Student: The target is a phytocyanin domain-containing protein from Chlorella desiccata: MKFFAIIAALALGERALSAQAAGDHPVEWMVQSYEPMTVPLGHIVTFIWTGNHGIVHIPTEECPTTFADNPDIEILAPESVDGRYVWNADEAGEHWFTCQVGAHCDAGQKIKVIVTA

The starting binder is an antibody Fv: VH: DVQLQESGPSLVKPSQTLSLTCSVTGDSKTKSASSWIRKFPGNRLEYMGYVDLLDYTDYNPSLKSRISITRDTSKNQYYLDLNSVTTEDTATYYCANNGQKYWGQGTLVTVSA VL: DIVLTQSPATLSVTPGNSVSLSCRASQSISLLLHWYQQKSHESPRLLIKYADYRMSGIPSRFRGRGRGTRFRLSINSVETEDFGMYFCQQTLRHPKTFGGGTKLEIK

Folding the sequences together gives this model.
Amino acid sequence: MKFFAIIAALALGERALSAQAAGDHPVEWMVQSYEPMTVPLGHIVTFIWTGNHGIVHIPTEECPTTFADNPDIEILAPESVDGRYVWNADEAGEHWFTCQVGAHCDAGQKIKVIVTA
Amino acid sequence: DVQLQESGPSLVKPSQTLSLTCSVTGDSKTKSASSWIRKFPGNRLEYMGYVDLLDYTDYNPSLKSRISITRDTSKNQYYLDLNSVTTEDTATYYCANNGQKYWGQGTLVTVSA
Amino acid sequence: DIVLTQSPATLSVTPGNSVSLSCRASQSISLLLHWYQQKSHESPRLLIKYADYRMSGIPSRFRGRGRGTRFRLSINSVETEDFGMYFCQQTLRHPKTFGGGTKLEIK
């Protein structure tokens, strides 16, 4: 599909199309603290990173003592360099995410995502 | 709210090292990585790099051999060292938090013989 | 490096009218495009993050849109405090890069 043909049509309805397409909430994923983010049910959260990171769903804000063989967590994305991961906000409530690489969680790399019904 | 303030010399001679300090103050709910950005004459902005909360750095490749960004957590300060400067390094230098929501006021550094 | 091309370079407008500023990326940057305002003698001010997320404290007359390679910043009913430089920035690929800016000036 040719990009500029679509862009010409989008130019006429650009404001509406951008607003309608806004269901993606990017997170620039790195070693830092994050404020909670709120997303509507059915939206997506896209974690994007440079450097070496991964994505782990954890039950609370507390960092796990181990990421290997831990039944309380779910590794959603293995560690990789310059990666990305799309999370579907399919369940309302509070969700916590961290990175399993080295000391990243302990250094603050974790985020609360609040999914609203 | 977070406040950032750049400090350092306003005039540096060619071939010397430009050294700047970013002091961070204010009430912060979260700690952020810190970055340096510069604005050249003619309104061109250049992202220089950052240092994260574990002292890992990510530098603009165009500066990689000349740049060092470090931090001192006990003083809540971040530092920029740019080696072997030329007149082309004349710019206003800003420090900012990683999300670039908070910026310092900027400090003009002129490189001149 | 990803090149961001902003157009027009200068945009003259009478207060009360609306404008749209363009930013084009040399390759797709998804939604990782951000807009800054810089008035004379001030530091850059983050207006819009991730293409369309307006930062707290930014007036609703500012709206961002776009995805991929083409992005726009709209300012509805321009006010006198809106004149200055506007920059886009991409953060998807290293090194992060800025556009060359659009100067918004009074007509």
């Amino acid at each position: 599909m040719k990009f500029f043909a679509i862009i010409a049509a989008l130019a006429l309805g650009e404001r509406a199309l951008s607003a309608q397409a806004a269901g993606d909430h990017p997170v620039e994923w790195m070693v830092q603290s994050y404020e909670p983010m709120t997303v509507p049910l059915g939206h997506i959260v896209t974690f994007i990173w440079t450097g070496n990171h991964g994505i782990v769903h954890i039950p609370t804000e507390e960092c796990p003592t181990t990421f290997a063989d831990n039944p309380d967590i779910e590794i959603l994305a293995p560690e990789s360099v310059d990666g990305r991961y799309v999370w579907n906000a399919d369940e309302a409530g509070e969700h916590w995410f961290t990175c399993q690489v080295g000391a990243h969680c302990d250094a603050g790399q974790k985020i609360k995502v609040i999914v609203t019904a | 709210d977070v406040q950032l303030q750049e400090s350092g010399p306003s005039l540096v001679k060619p071939s010397q090292t430009l050294s700047l300090t970013c002091s961070v103050t204010g009430d912060s709910k979260t700690k952020s990585a810190s970055s340096w950005i510069r604005k050249f004459p003619g309104n061109r902005l250049e992202y220089m790099g950052y240092v994260d909360l574990l002292d890992y750095t990510d530098y603009n490749p165009s500066l990689k051999s000349r740049i060092s960004i470090t931090r001192d957590t006990s003083k809540n300060q971040y530092y920029l060292d740019l080696n072997s400067v030329t007149t082309e390094d004349t710019a206003t230098y800003y420090c900012a938090n990683n999300g670039q929501k908070y910026w310092g006021q900027g400090t003009l550094v002129t490189v001149s013989a | 490096d990803i090149v961001l091309t902003q157009s027009p370079a200068t945009l003259s407008v009478t207060p009360g009218n609306s404008v749209s500023l363009s930013c084009r990326a040399s390759q797709s940057i998804s939604l990782l495009l951000h807009w800054y305002q810089q008035k004379s003698h001030e530091s850059p001010r983050l207006l819009i993050k991730y293409a369309d997320y307006r930062m707290s404290g930014i007036p609703s007359r500012f709206r961002g849109r776009g995805r991929g390679t083409r992005f726009r910043l709209s300012i509805n009913s321009v006010e006198t405090e809106d004149f200055g430089m506007y920059f886009c920035q991409q953060t998807l690929r290293h090194p992060k890069t800025f556009g060359g800016g659009t100067k918004l000036e009074i007509k």

Where do they meet?

Tutor: All structures and effects on binding described here are computed by a model, not measured in a laboratory. Numbering runs sequentially along each chain, without an antibody scheme.

VL lies against target strands carrying D24, P26, E28 and I48. Target E28 forms a salt bridge with VL K49 and a hydrogen bond with VL T91. VH covers the target loop around V31, Q32 and S33, and reaches target A103, H104 and A107. Each design is compared with the best so far, the reference, which is initially this Fv.

Student: What does VH K31Q + VL Y50K do?

Tutor: VH K31 in CDR-H1 makes a backbone-to-backbone hydrogen bond with target S33, and VL Y50 in CDR-L2 rests against target P26 and E28. Computed binding goes down sharply, leaving no reliable pose. Lysine may be a poor partner for the proline, but the two mutations cannot be separated.

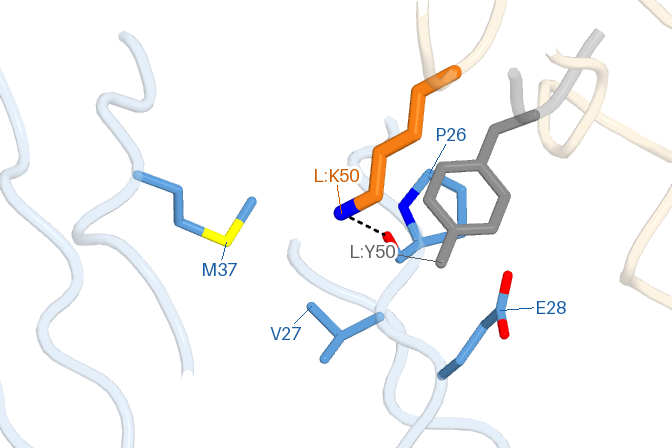
VL Y50K beside target P26 and E28, with the old side chain gray, the new one orange and the target's residues blue. Each close-up shows one of several predicted models, with close polar atoms joined by dashes; the description keeps to bonds found in a majority of the models.

Student: And VL L32F + VL T91S?

Tutor: VL L32 in CDR-L1 touches target E28 and I48, while VL T91 in CDR-L3 hydrogen-bonds to that glutamate. This is a much poorer predicted binder. Its placement is uncertain, so I can only suggest that reshaping two neighbours of target E28 disturbs the fit there.

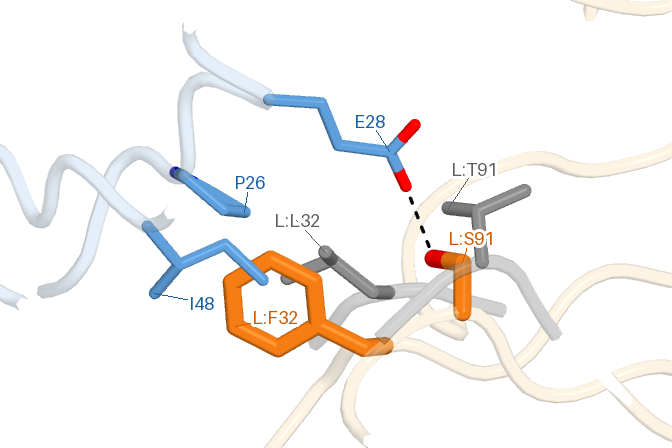
VL L32F + VL T91S near target P26, E28 and I48.

Student: How about VH L53A + VL L92I?

Tutor: VH L53 in CDR-H2 lies against target V31 and Q32, and VL L92 in CDR-L3 against target I48. The pair is predicted to be tolerated, with no gain, so the reference stays. In a shifted pose, VH A53 only grazes target A107, and VL I92 target T50. New contacts may compensate: VL D52 hydrogen-bonds to target Q20, and VL K96 forms a salt bridge with target E28.

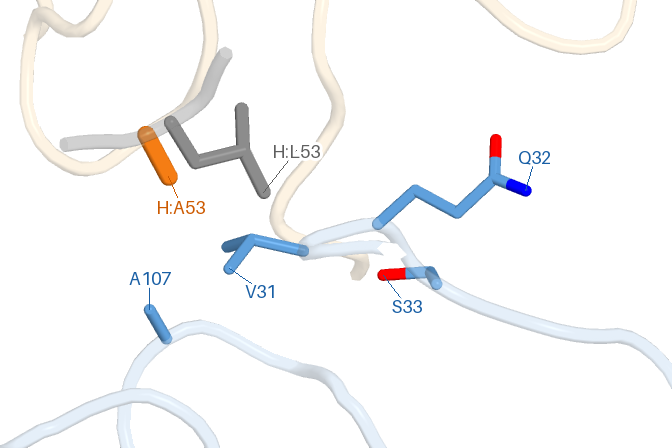
VH L53A with target V31, Q32 and A107.

Student: What happens with VH T30L + VL D52N?

Tutor: VH T30 in CDR-H1 sits against target S33, whereas VL D52 in CDR-L2 just brushes target S18. The combination is expected to hurt badly, and no dependable pose emerges. Leucine may be too bulky or nonpolar beside the serine, though the lost VL charge could also matter.

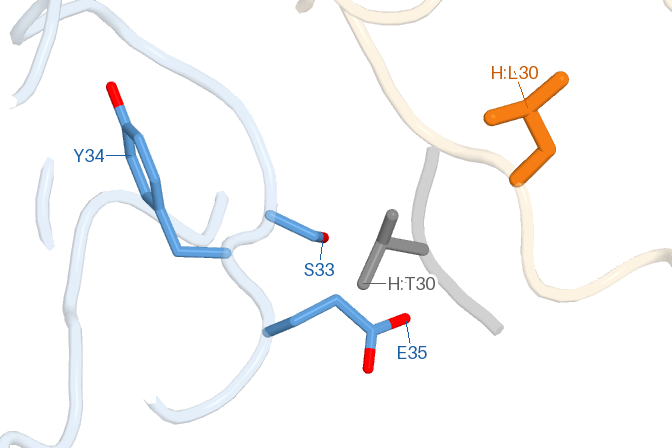
VH T30L beside target S33, Y34 and E35.

Student: And VH D52S + VL L32D?

Tutor: VH D52 in CDR-H2 contacts target V31, and VL L32 contacts target E28 and I48. Computed binding drops steeply. The new contacts are uncertain, but an aspartate could repel target E28 and would be a poor partner for the isoleucine. The VH mutation may contribute too.

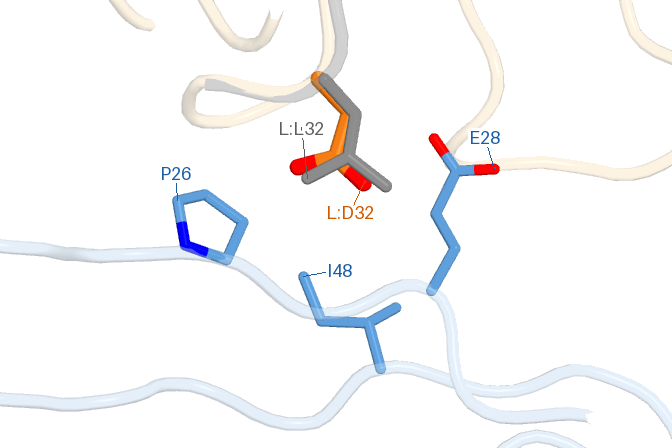
VL L32D laid onto the reference pose, near target P26, E28 and I48.

Student: What about VH Y56L + VL L32F?

Tutor: VH Y56 in CDR-H2 has only a glancing contact with target H104, and VL L32 lies on target E28 and I48. This is a poorer predicted binder, though the loss is less severe than with VL L32F + VL T91S. Without a trustworthy pose, contacts cannot explain the difference.

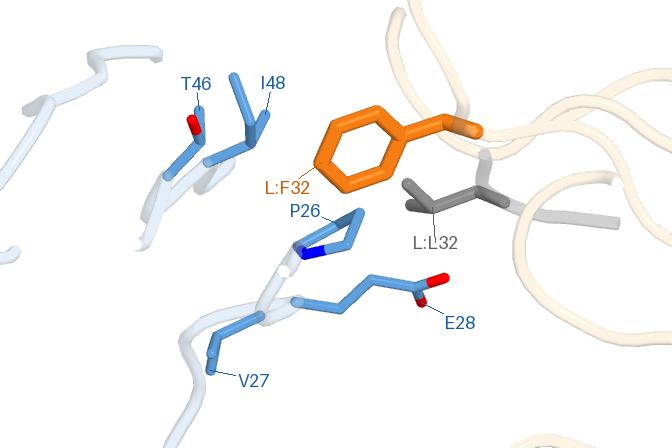
VL L32F among target P26, E28, T46 and I48.

Student: What does VL L32F do alone?

Tutor: It replaces the same leucine against target E28 and I48, and is predicted to be very damaging, with no settled pose. Phenylalanine is therefore enough to cause a loss in this reference. Perhaps the larger, rigid ring is hard to accommodate with these particular neighbours.

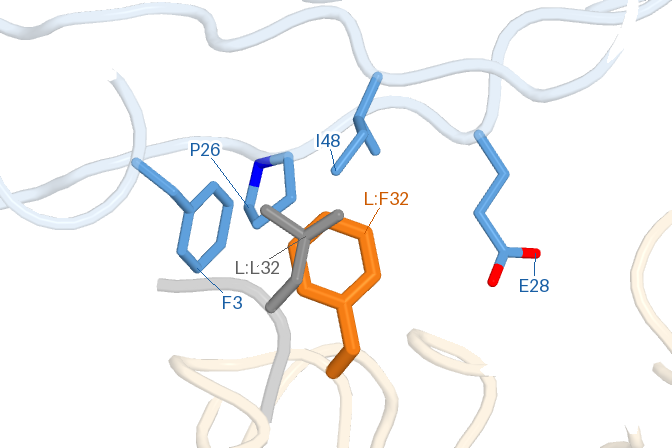
VL L32F with target P26, E28 and I48.

Student: How does VH L54F + VL Y50G fare?

Tutor: VH L54 in CDR-H2 nestles among target V31, A103, H104 and A107, and VL Y50 rests on target P26 and E28. Computed binding is about unchanged, so neither mutation is kept. VH F54 touches the same four residues, suggesting room for a larger hydrophobic group, while VL G50 makes no lasting contact. The pose moves, costing the contacts of VH T30, K31 and D52. Possibly in compensation, VH Y56 hydrogen-bonds to the backbone of target G51, and VL Y53 meets target E35.

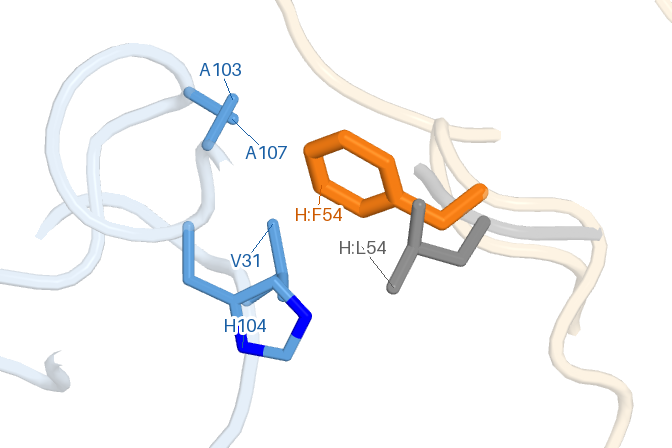
VH L54F among target V31, A103, H104 and A107, with the reference laid onto the new pose.

Student: And VH K31T + VL L31Y?

Tutor: VH K31 bonds through its backbone to target S33, and VL L31 in CDR-L1 covers target D24 and P26. Computed binding falls a long way, and the placement becomes unreliable. Branched threonine might alter the backbone, or tyrosine might fit the strand poorly; neither is isolated.

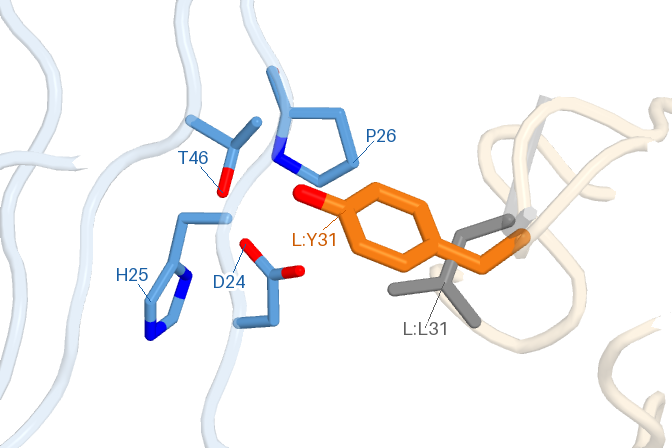
VL L31Y laid onto the reference pose, near target D24, H25 and P26.

Student: What about VH T30I?

Tutor: The threonine sits against target S33. Replacing it is expected to hurt greatly, and leaves the pose unresolved. Isoleucine keeps the branching but adds bulk and lacks the hydroxyl. Together with the design carrying leucine here, this suggests a preference for a small, polar side chain.

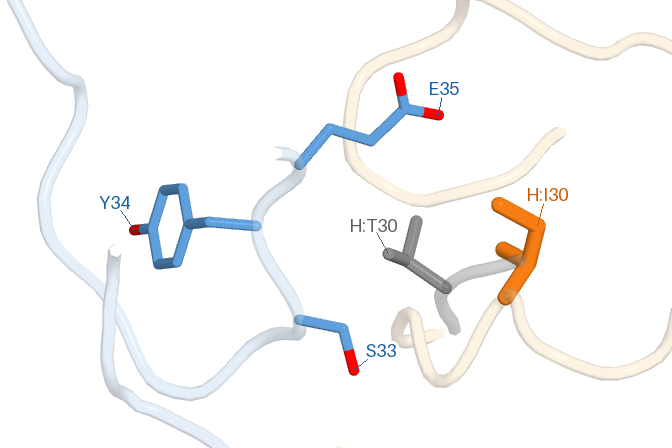
VH T30I beside target S33, Y34 and E35.

Student: And VL L31N?

Tutor: The leucine covers target D24 and P26. With asparagine, the design is a far poorer predicted binder and cannot be placed with confidence. A polar amide is probably a weak substitute for a hydrocarbon surface against the proline ring.

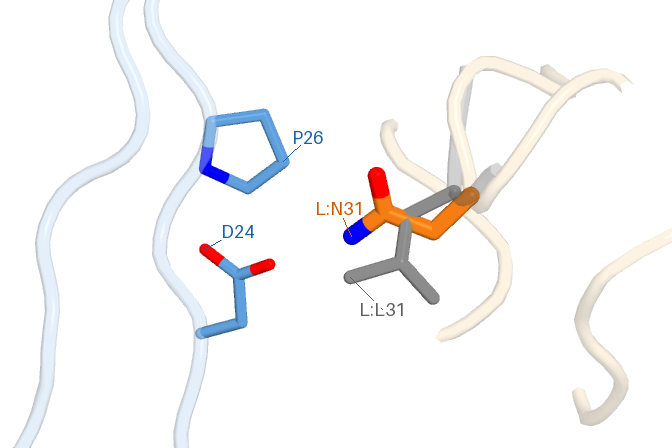
VL L31N laid onto the reference pose, beside target D24 and P26.

Student: What does VH K29N do?

Tutor: VH K29 in CDR-H1 only skims target E35. Computed binding goes down sharply, with no reliable pose. So slight a contact does not explain the loss. The lysine might attract the glutamate from a distance or help shape its own loop.

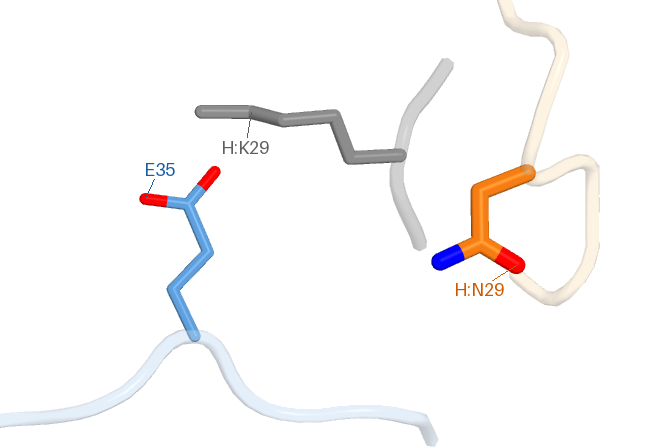
VH K29N laid onto the reference pose, near target E35.

Student: How about VH D58I?

Tutor: VH D58 in CDR-H2 scarcely reaches target T50. Computed binding goes up, and this design becomes the reference. VH I58 now rests against that threonine, whose methyl group plausibly suits a nonpolar neighbour better than a carboxylate. Two hydrogen bonds also appear: one between the backbones of VH L53 and target V31, and one from VL Y50 to target E28.

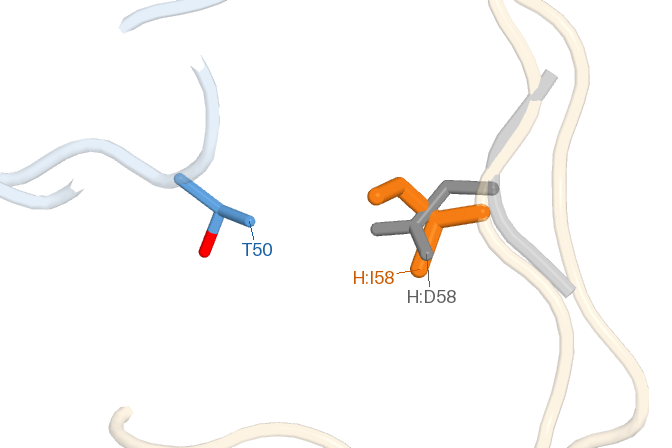
VH D58I beside target T50.

Student: What happens with VL Y53R?

Tutor: In the new reference, VL Y53 in CDR-L2 hydrogen-bonds to target H25. Arginine is predicted to be tolerated, without an advantage, so tyrosine stays. VL R53 bonds to the backbone of target D24 instead, apparently an even exchange of polar contacts.

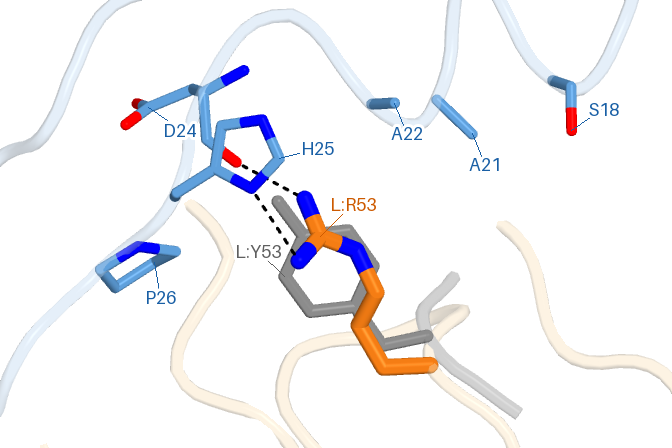
VL Y53R near target D24, H25 and P26.

Student: And VH Y56E + VL R54L?

Tutor: VH Y56 now just brushes target G51, and VL R54 in CDR-L2 has no consistent target contact. The pair is expected to help, and both mutations join VH D58I in the reference. The pose shifts, VH E56 hydrogen-bonds to target H104, and VL H94 settles against target T50. A carboxylate is a good acceptor for histidine, which may explain the gain. VL L54 still makes no regular contact, but an indirect contribution cannot be excluded.

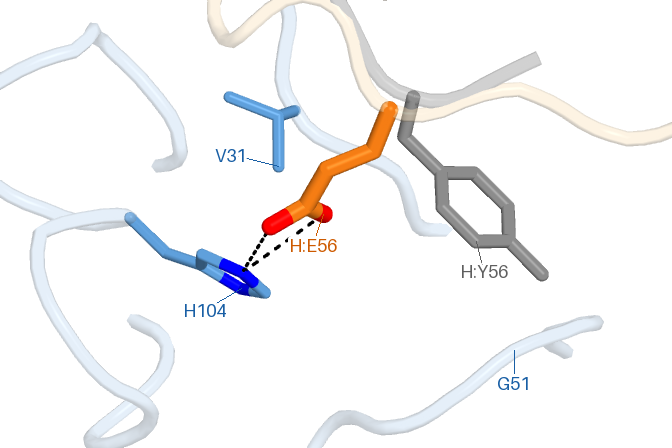
VH Y56E with target V31, G51 and H104.

Student: What about VH D52I + VH L53Q?

Tutor: Both old residues lie against target V31; VH L53 also bonds to its backbone and touches target Q32. The combination is predicted to be very damaging. In the altered pose, VH I52 contacts target V31 and H104, but VH Q53 merely grazes target A103. VH K31 and A33 lose their hydrogen bonds to target S33 and Q32, and VH Y50 leaves target M30. New bonds from VH N98 and VL Y50 to the target backbone apparently cannot offset this disruption along the loop.

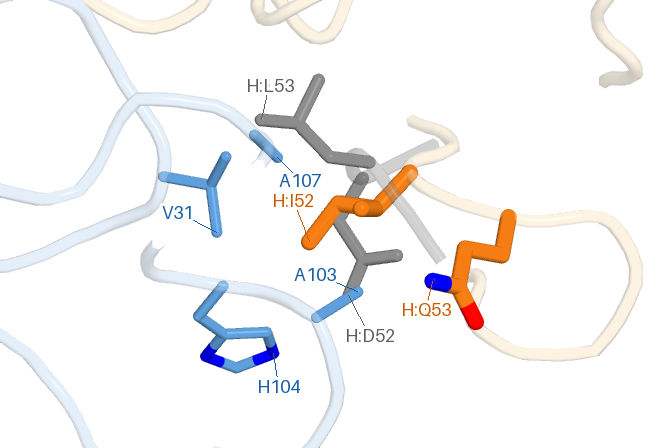
VH D52I + VH L53Q near target V31, A103 and H104, with the reference laid onto the new pose.

Student: How does VH G99N + VL L32F fare?

Tutor: VH G99 in CDR-H3 has no stable target contact, and VL L32 now touches target P26, E28 and I48. This is a better predicted binder and becomes the reference. VH N99 hydrogen-bonds to target E28 and Q32, while VL F32 keeps the leucine's three partners. Target E28 gains a hydrogen bond from VL H34 and closer contact with VL T91, but loses its salt bridge to VL K49. VH N98 also parts from target M30 and Q32.

The richer hydrogen-bond network plausibly outweighs those losses. Since phenylalanine alone is damaging in the starting Fv, its effect may depend on VH N99 or on the mutations already kept. No design isolates the asparagine.

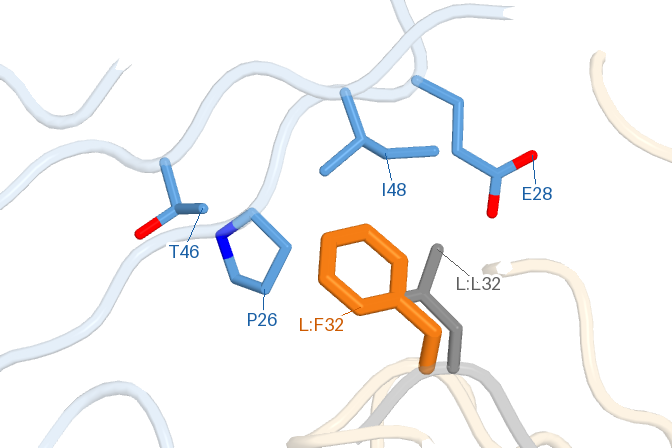
VL L32F among target P26, E28, T46 and I48.

Student: Which design is best overall?

Tutor: This last one, a far better predicted binder than the start, with a confidently modelled interface. It carries VH Y56E + VH D58I + VH G99N + VL L32F + VL R54L: VH: DVQLQESGPSLVKPSQTLSLTCSVTGDSKTKSASSWIRKFPGNRLEYMGYVDLLDETIYNPSLKSRISITRDTSKNQYYLDLNSVTTEDTATYYCANNNQKYWGQGTLVTVSA VL: DIVLTQSPATLSVTPGNSVSLSCRASQSISLFLHWYQQKSHESPRLLIKYADYLMSGIPSRFRGRGRGTRFRLSINSVETEDFGMYFCQQTLRHPKTFGGGTKLEIK

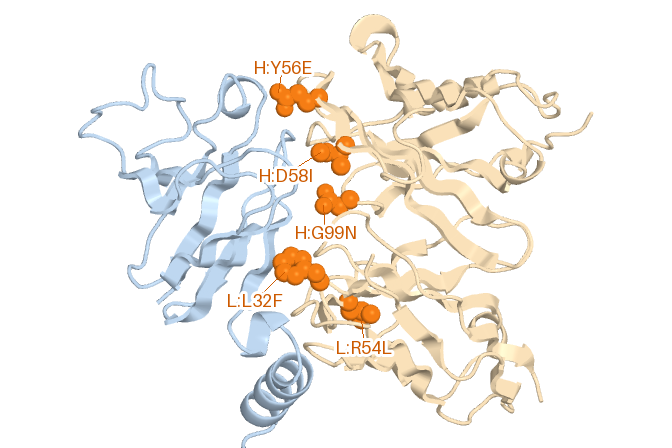
The whole final complex, with the target pale blue, the binder pale orange and the side chains that differ from the start as orange spheres.

Student: So what does this target want from a binder?

Tutor: The predictions favor surrounding target E28 with hydrogen-bond donors and a positive charge, here VH N99 and VL H34, Y50, T91 and K96. Beside it, they favor hydrophobic side chains at VL 31, 32 and 92, covering target P26 and I48.

For VH, they favor backbone hydrogen bonds from K31, A33 and L53 to the target loop spanning V31 to S33. Nonpolar side chains suit VH 54, near target V31 and A107, and VH 58, against target T50. An acceptor at VH 56 appears to suit target H104.

They argue against larger hydrophobic residues at VH 30, asparagine at VH 29 or VL 31, and probably negative charge beside target E28. Phenylalanine at VL 32 is favored only in the final combination, so it should be judged together with its neighbours.